The starting design is a 72-residue helical minibinder directed at bacterial 6-carboxy-5,6,7,8-tetrahydropterin synthase. It rests against the target with its first and third helices.

Target sequence: MYEVIITQPFVAAHRLKLYDGEWEPLHGHNWKVEVRLAGKDLDRIEVLIDFLEVKKELQAFLKEIDYTYLNENLKLEGRNPSAEVVAHWLFQNMKGKIQHPVARVTKVTVWETDDCAASYAEA

Starting binder sequence: GEDEEDEEEFRRLMRRIILALIVLQEQRDFEELYRLLDEYEEEARRLSGDYKDYALKFIEEVREVIRRRQEQ

Co-folded model of the target and the binder:
């Protein structure tokens, strides 16, 4: 299995509704998104999938959330805007957009900080 | 229409407010951040209707974050 990894940043503010029903304080992050694609075969120039094609599609979806207040961004459908929710949203969009004979989107990881991330993958 | 122009101005303003919020989290130059928010409030007051009310409310929430950080 070959795997390719693309990362792109985005900037957004959010807050989570906590277990007691109270909102945490508003805060922003320099988020980082990691998309993993995998496949068994390389093409005639020994490439799994063109990095530029994947990056272009990811950037298009990130424009919909970049510099937004995630709690009020309609693309997230009113969900509590955790890193897990953002990862799931990006996974579904990237999976639907990337049509490739070999490579498949396998995982999206969303970093809130340099050391905290959440992922969505389909097993 | 007029609502579409206000929406674009609103989005640009929200971008700048969110950038100020992030700068606050990474540094403690609170006096400069309050000045920026005062400027953004002036811009928000030129919006109409719900966009104005929303932007003003969001700016006040950012000011509250600054106040809490100053107490730390």

On helix 1, binder Ile18 nestles among target Val11, Ala12, Ala13, Tyr67 and Thr68, while Leu21, Ile22 and Gln25 follow the target stretch from Leu26 to His29. On helix 3, binder Phe58 lies against target Leu26 and Tyr69, and Tyr54 and Glu61 reach target Glu72 and Arg15, respectively.

All structures and binding effects here are computed, not measured. Each variant edits the binder and is compared with its parent, the best design so far.

## Variant 1: positions 25, 54 and 61

How would you classify glutamine 25 to glutamate, tyrosine 54 to asparagine and glutamate 61 to glutamine, taken together?

Result: Predicted to be affinity-reducing. The variant has no reliable docked position. In the parent, Gln25 hydrogen-bonds to the backbone of target Gly28, Tyr54 leans on target Glu72, and Glu61 forms a salt bridge with target Arg15. The edits could disturb all three, so none can be singled out.

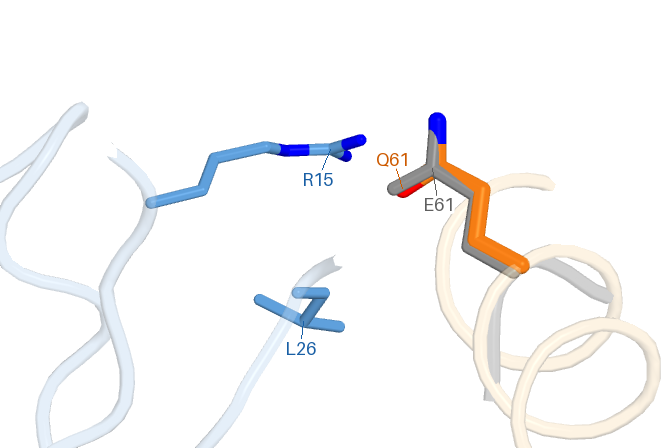
Glutamate 61 to glutamine, overlaid on the parent's pose near target Arg15 and Leu26, with the old side chain gray, the new one orange and target residues blue. In every panel, a dashed line is a polar contact in that particular model; the text follows the consensus of the predictions, so the two can differ.

## Variant 2: positions 54 and 62

What's the verdict on tyrosine 54 to aspartate with valine 62 to alanine?

Result: Unfavourable, with weaker predicted binding. The binder's placement becomes uncertain. Aspartate brings a negative charge where tyrosine met target Glu72, which may cause repulsion. Val62 only grazed target Leu26, but its edit may also contribute.

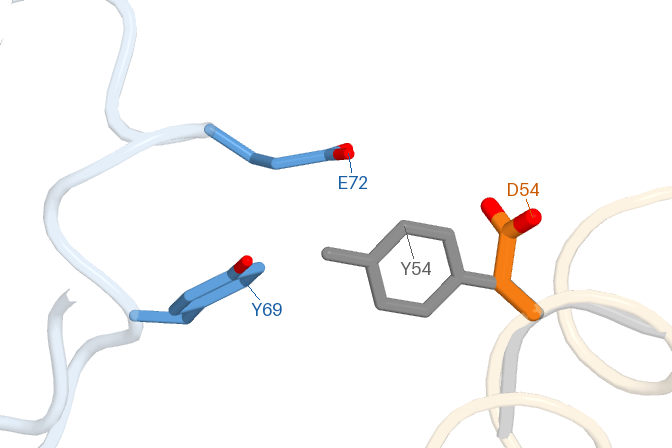
Tyrosine 54 to aspartate, overlaid on the parent's pose beside target Tyr69 and Glu72.

## Variant 3: positions 5, 9 and 50

True or false: combining glutamate 5 to alanine, glutamate 9 to leucine and aspartate 50 to glycine strengthens predicted binding?

Result: False; predicted binding is essentially unchanged. None of these positions holds a lasting target contact before or after, which probably explains why shedding their charges matters so little. The parent stays.

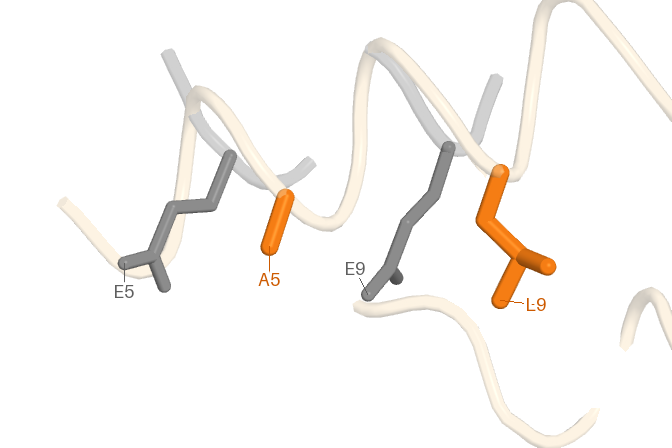
Glutamate 5 to alanine and glutamate 9 to leucine, with no target residue near enough to draw.

## Variant 4: positions 14, 18 and 61

Does combining methionine 14 to alanine, isoleucine 18 to glutamate and glutamate 61 to glutamine enhance, reduce or preserve predicted affinity?

Result: It reduces predicted affinity. No dependable pose emerges. Putting a charge into Ile18's largely nonpolar niche is a plausible cause. However, Glu61's salt bridge and Met14's light touch on target Tyr69 are also at stake.

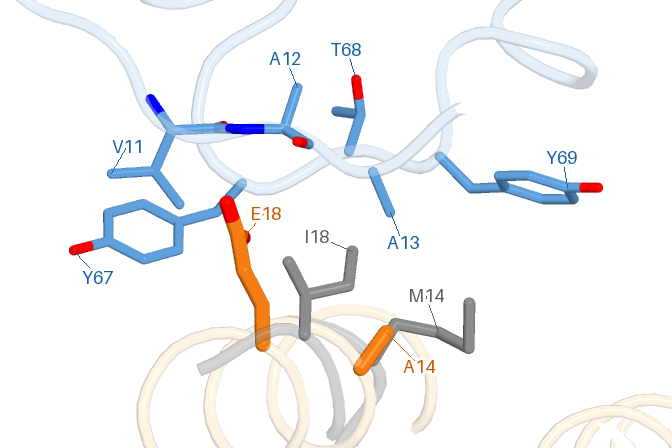
Isoleucine 18 to glutamate and methionine 14 to alanine, overlaid on the parent's pose near target Val11, Ala13, Tyr67 and Tyr69.

## Variant 5: positions 15 and 58

What's the verdict on arginine 15 to tyrosine with phenylalanine 58 to tyrosine?

Result: Unfavourable; binding is expected to weaken. The complex cannot be modelled with confidence. Binder Arg15 originally lies against target Tyr67, and Phe58 against target Leu26 and Tyr69. A new hydroxyl may suit the latter, greasy patch poorly, though either edit could be responsible.

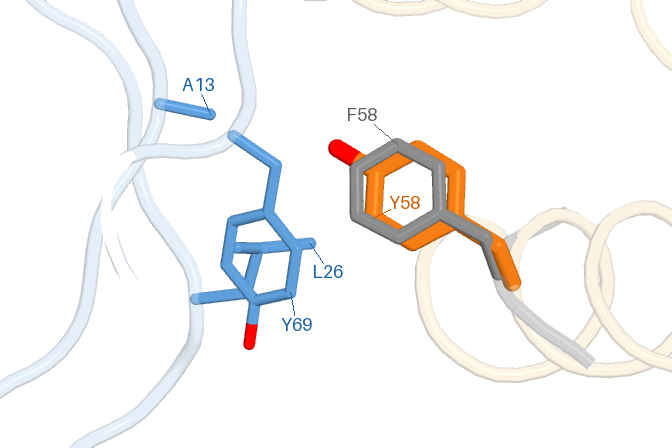
Phenylalanine 58 to tyrosine, overlaid on the parent's pose near target Ala13, Leu26 and Tyr69.

## Variant 6: positions 19 and 58

True or false: leucine 19 to isoleucine with phenylalanine 58 to alanine improves predicted binding?

Result: False; predicted binding gets weaker. The binder finds no settled placement. Leu19 has no persistent target contact in this parent, so suspicion falls on removing the ring that covered target Leu26 and Tyr69.

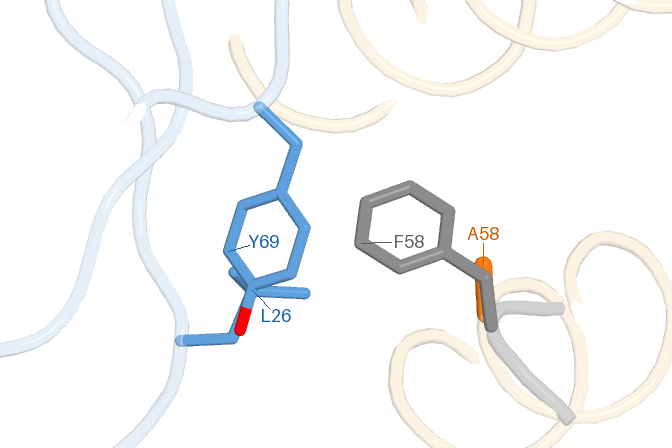
Phenylalanine 58 to alanine, overlaid on the parent's pose beside target Leu26 and Tyr69.

## Variant 7: position 15

How would you classify arginine 15 to valine?

Result: Affinity-reducing in the prediction. This edit alone leaves the docking uncertain. Arginine's long side chain can lie along the ring of target Tyr67, which valine may be too short to match.

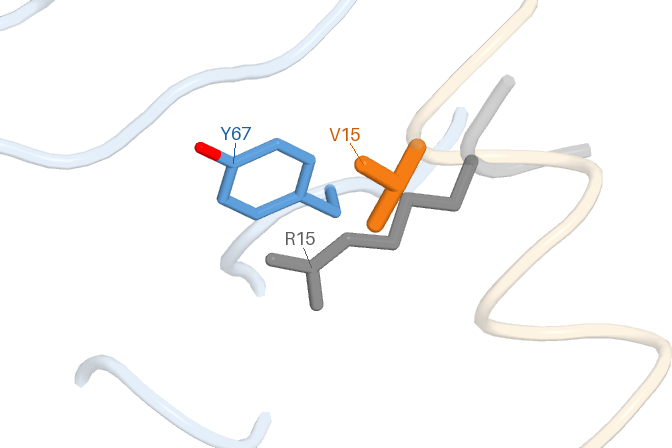
Arginine 15 to valine beside target Tyr67.

## Variant 8: position 18

What's the verdict on isoleucine 18 to leucine?

Result: Unfavourable, with weaker computed binding. No trustworthy pose remains. Leucine has the same size and greasiness but branches farther from the backbone, suggesting that the niche between target Val11 and Tyr67 selects for shape.

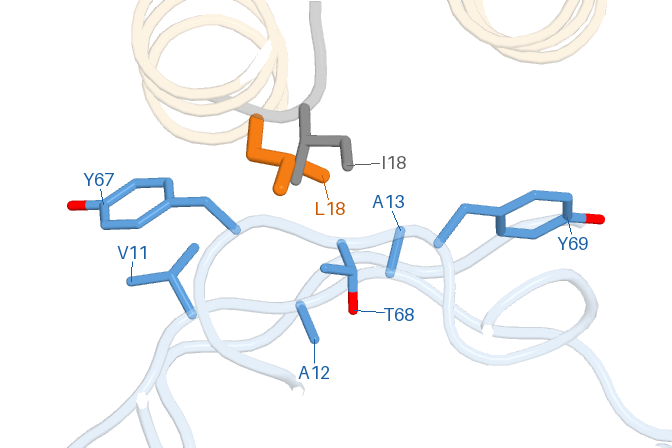
Isoleucine 18 to leucine among target Val11, Ala12, Ala13, Tyr67, Thr68 and Tyr69.

## Variant 9: position 18

True or false: isoleucine 18 to valine strengthens predicted binding?

Result: False; binding is predicted to weaken. The placement is again unreliable. Valine keeps isoleucine's branching but lacks one carbon, so the niche appears to need both the shape and the full reach.

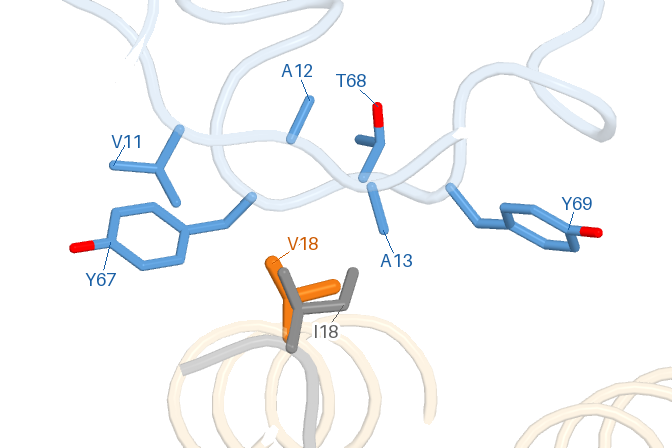
Isoleucine 18 to valine among target Val11, Ala12, Ala13, Tyr67, Thr68 and Tyr69.

## Variant 10: position 54

How would you classify tyrosine 54 to arginine?

Result: Predicted to be affinity-enhancing. Arginine only brushes target Glu72, where tyrosine packed, but a positive charge near that acid is plausibly helpful. Binder Glu61 also gains packing and a hydrogen bond with target Tyr69. This variant becomes the parent.

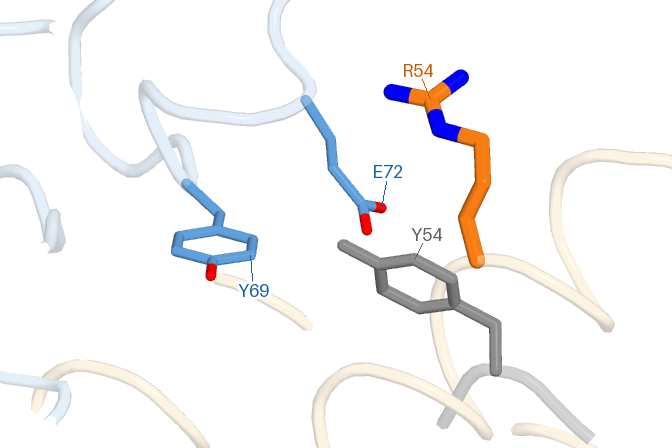
Tyrosine 54 to arginine near target Tyr69 and Glu72.

## Variant 11: positions 29, 61 and 68

What's the verdict on aspartate 29 to glutamine, glutamate 61 to leucine and arginine 68 to tryptophan?

Result: Favourable: predicted binding improves. Leu61 gives up glutamate's salt bridge and hydrogen bond but packs against target Arg15 and Tyr69, and it removes a negative charge near target Glu72. Trp68 rests on target Pro25, which arginine hardly reached, while position 29 stays off the interface.

Elsewhere, binder Ile18 loses target Ala13, Leu21 loses target His27, and Gln25 loses its bond to target Gly28. Added nonpolar contact and reduced repulsion may outweigh these losses, but the credit cannot be divided. All three edits carry forward.

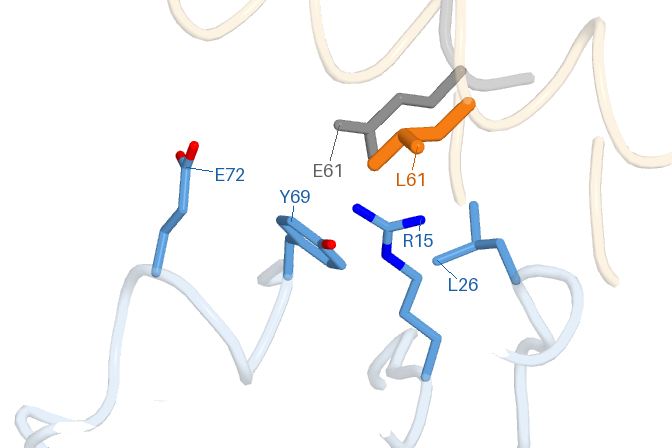
Glutamate 61 to leucine among target Arg15, Leu26, Tyr69 and Glu72.

## Variant 12: position 22

True or false: isoleucine 22 to leucine strengthens predicted binding?

Result: True, modelled binding improves. Both side chains contact target Gly28 and His29, but binder Gln25 now packs against Gly28 and regains its backbone hydrogen bond. Leucine's shape may let the helix seat better on this strand. The edit is kept.

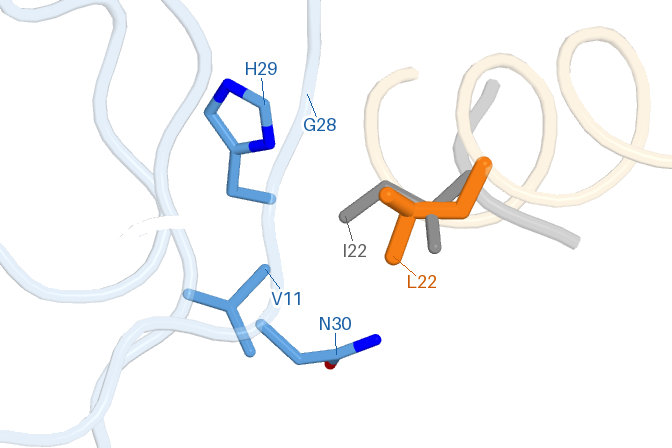
Isoleucine 22 to leucine near target Val11, Gly28, His29 and Asn30.

## Variant 13: position 15

How would you classify arginine 15 to tyrosine on its own?

Result: Expected to be affinity-reducing. Tyrosine lies against target Tyr67 just as arginine does, so the contacts do not explain the drop. With valine also faring worse, arginine's charge or flexible reach may matter.

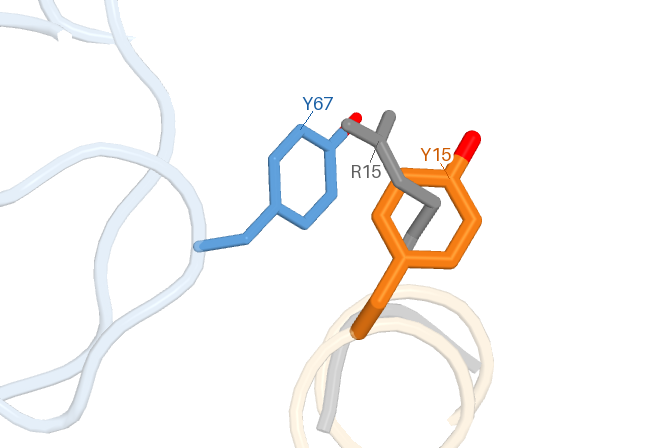
Arginine 15 to tyrosine beside target Tyr67.

## Variant 14: positions 19 and 57

What's the verdict on leucine 19 to isoleucine with lysine 57 to histidine?

Result: Favourable, with stronger predicted binding. Leu19 touches target Tyr67 in this parent, and isoleucine keeps that contact. His57 replaces lysine's salt bridge to target Glu72 with a hydrogen bond. These changes neither clearly explain the gain nor show which edit supplies it. Both pass into the new parent.

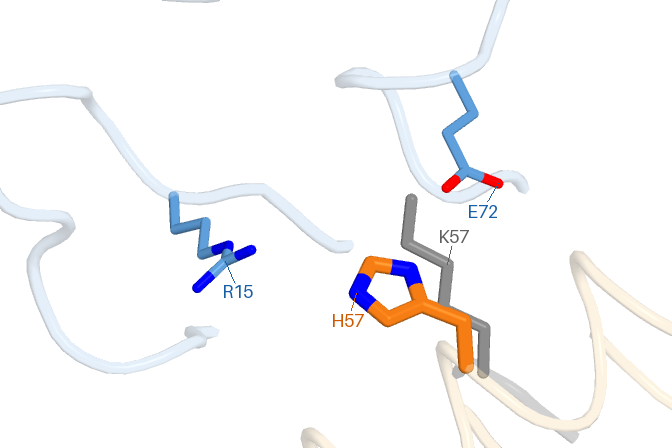
Lysine 57 to histidine near target Arg15 and Glu72.

## Variant 15: positions 58 and 61

True or false: phenylalanine 58 to methionine with leucine 61 to valine improves predicted binding?

Result: False; predicted binding gets much weaker. Met58 keeps target Leu26 and Tyr69 but loses Ala13. Val61 keeps target Arg15 and trades Tyr69 for Leu26. Binder Leu22 also loses target His29, and Arg54 loses the salt bridge it has by now formed with target Glu72.

A new salt bridge from binder Glu64 to target Arg15 does not make up for this. Together, the slimmer side chains probably underfill the patch.

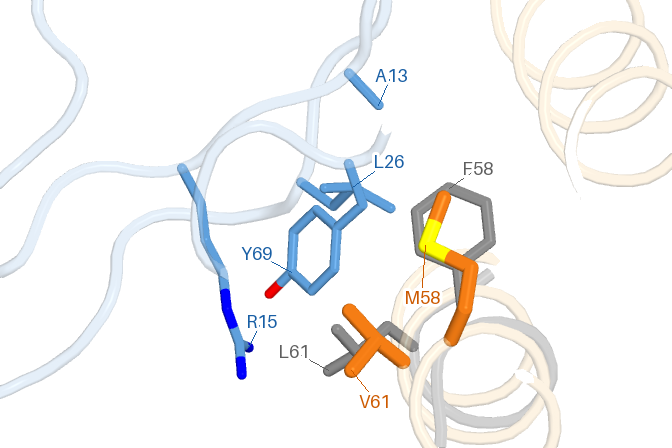
Phenylalanine 58 to methionine and leucine 61 to valine near target Ala13, Arg15, Leu26 and Tyr69.

## Variant 16: positions 15 and 25

How would you classify arginine 15 to tyrosine with glutamine 25 to isoleucine?

Result: Strongly affinity-reducing in the prediction. Tyr15 still meets target Tyr67, but Ile25 loses both the packing and the hydrogen bond at target Gly28. The tyrosine edit alone cost less on an earlier parent, suggesting that losing glutamine's amide adds to the damage.

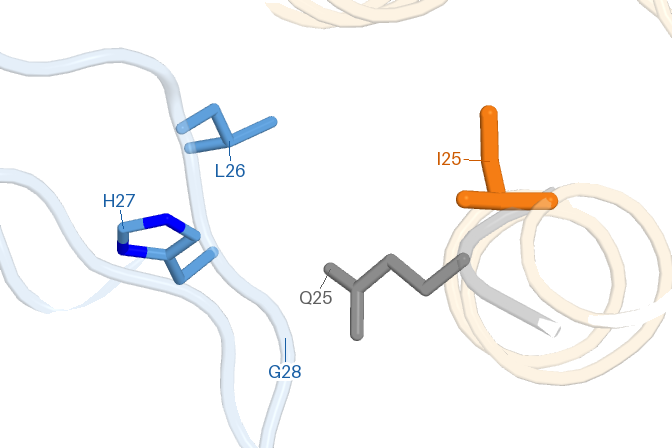
Glutamine 25 to isoleucine near target Leu26, His27 and Gly28.

## Variant 17: position 22

What's the verdict on leucine 22 to asparagine?

Result: Unfavourable, with far weaker predicted binding. Asparagine keeps target Gly28 but loses His29. Isoleucine and leucine both reach the pair, so this spot seems to need nonpolar bulk.

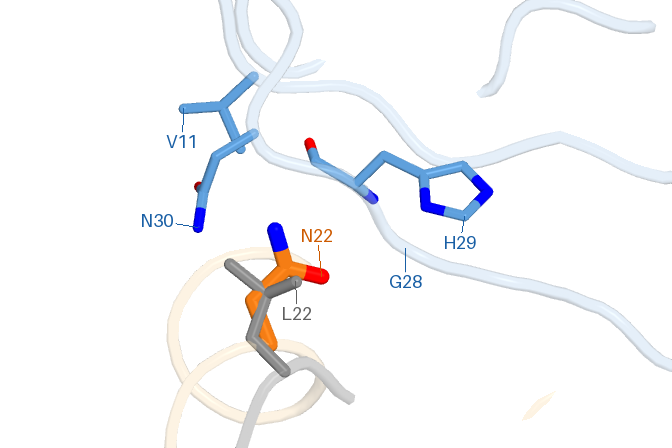
Leucine 22 to asparagine near target Val11, Gly28, His29 and Asn30.

## What the target wants

The best design is variant 14, with a confidently modelled interface and far better predicted binding than the start. It carries Ile19, Leu22, Gln29, Arg54, His57, Leu61 and Trp68.

Final binder sequence: GEDEEDEEEFRRLMRRIIIALLVLQEQRQFEELYRLLDEYEEEARRLSGDYKDRALHFIELVREVIRWRQEQ

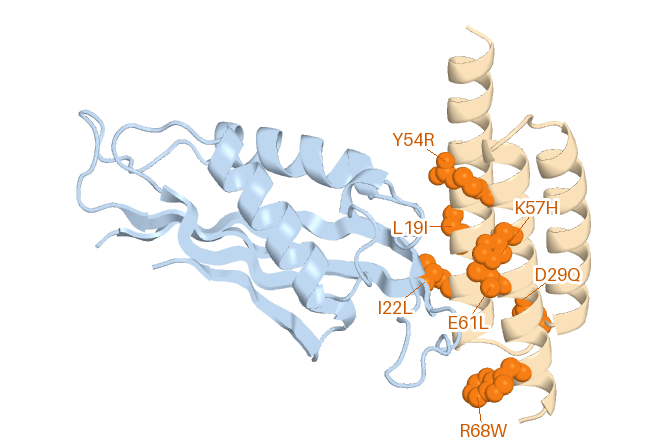
The final complex, with the target pale blue, the binder pale orange and side chains that differ from the start as orange spheres.

On binder helix 1, the predictions favor isoleucine at 18, against target Tyr67 and Thr68, and arginine at 15, which joins Ile19 on Tyr67. They favor leucine at 22, over target Gly28 and His29, with glutamine at 25 bonding to the Gly28 backbone. Binder Arg11, never edited, adds hydrogen bonds to the backbone of target Lys63 and Asp66.

On helix 3, they favor substantial nonpolar side chains: Phe58 over target Ala13, Leu26 and Tyr69, and Leu61 against target Arg15 and Tyr69. Binder Val65, with Leu21 from helix 1, also covers target Leu26. Target Glu72 is best met by positive or hydrogen-bonding partners, here Arg54 and His57.

The predictions argue against even conservative swaps at binder position 18, valine or tyrosine at 15, and a short polar residue at 22. On less direct evidence from combined edits, they also discourage replacing Gln25, slimming positions 58 and 61, or placing an acid near target Glu72.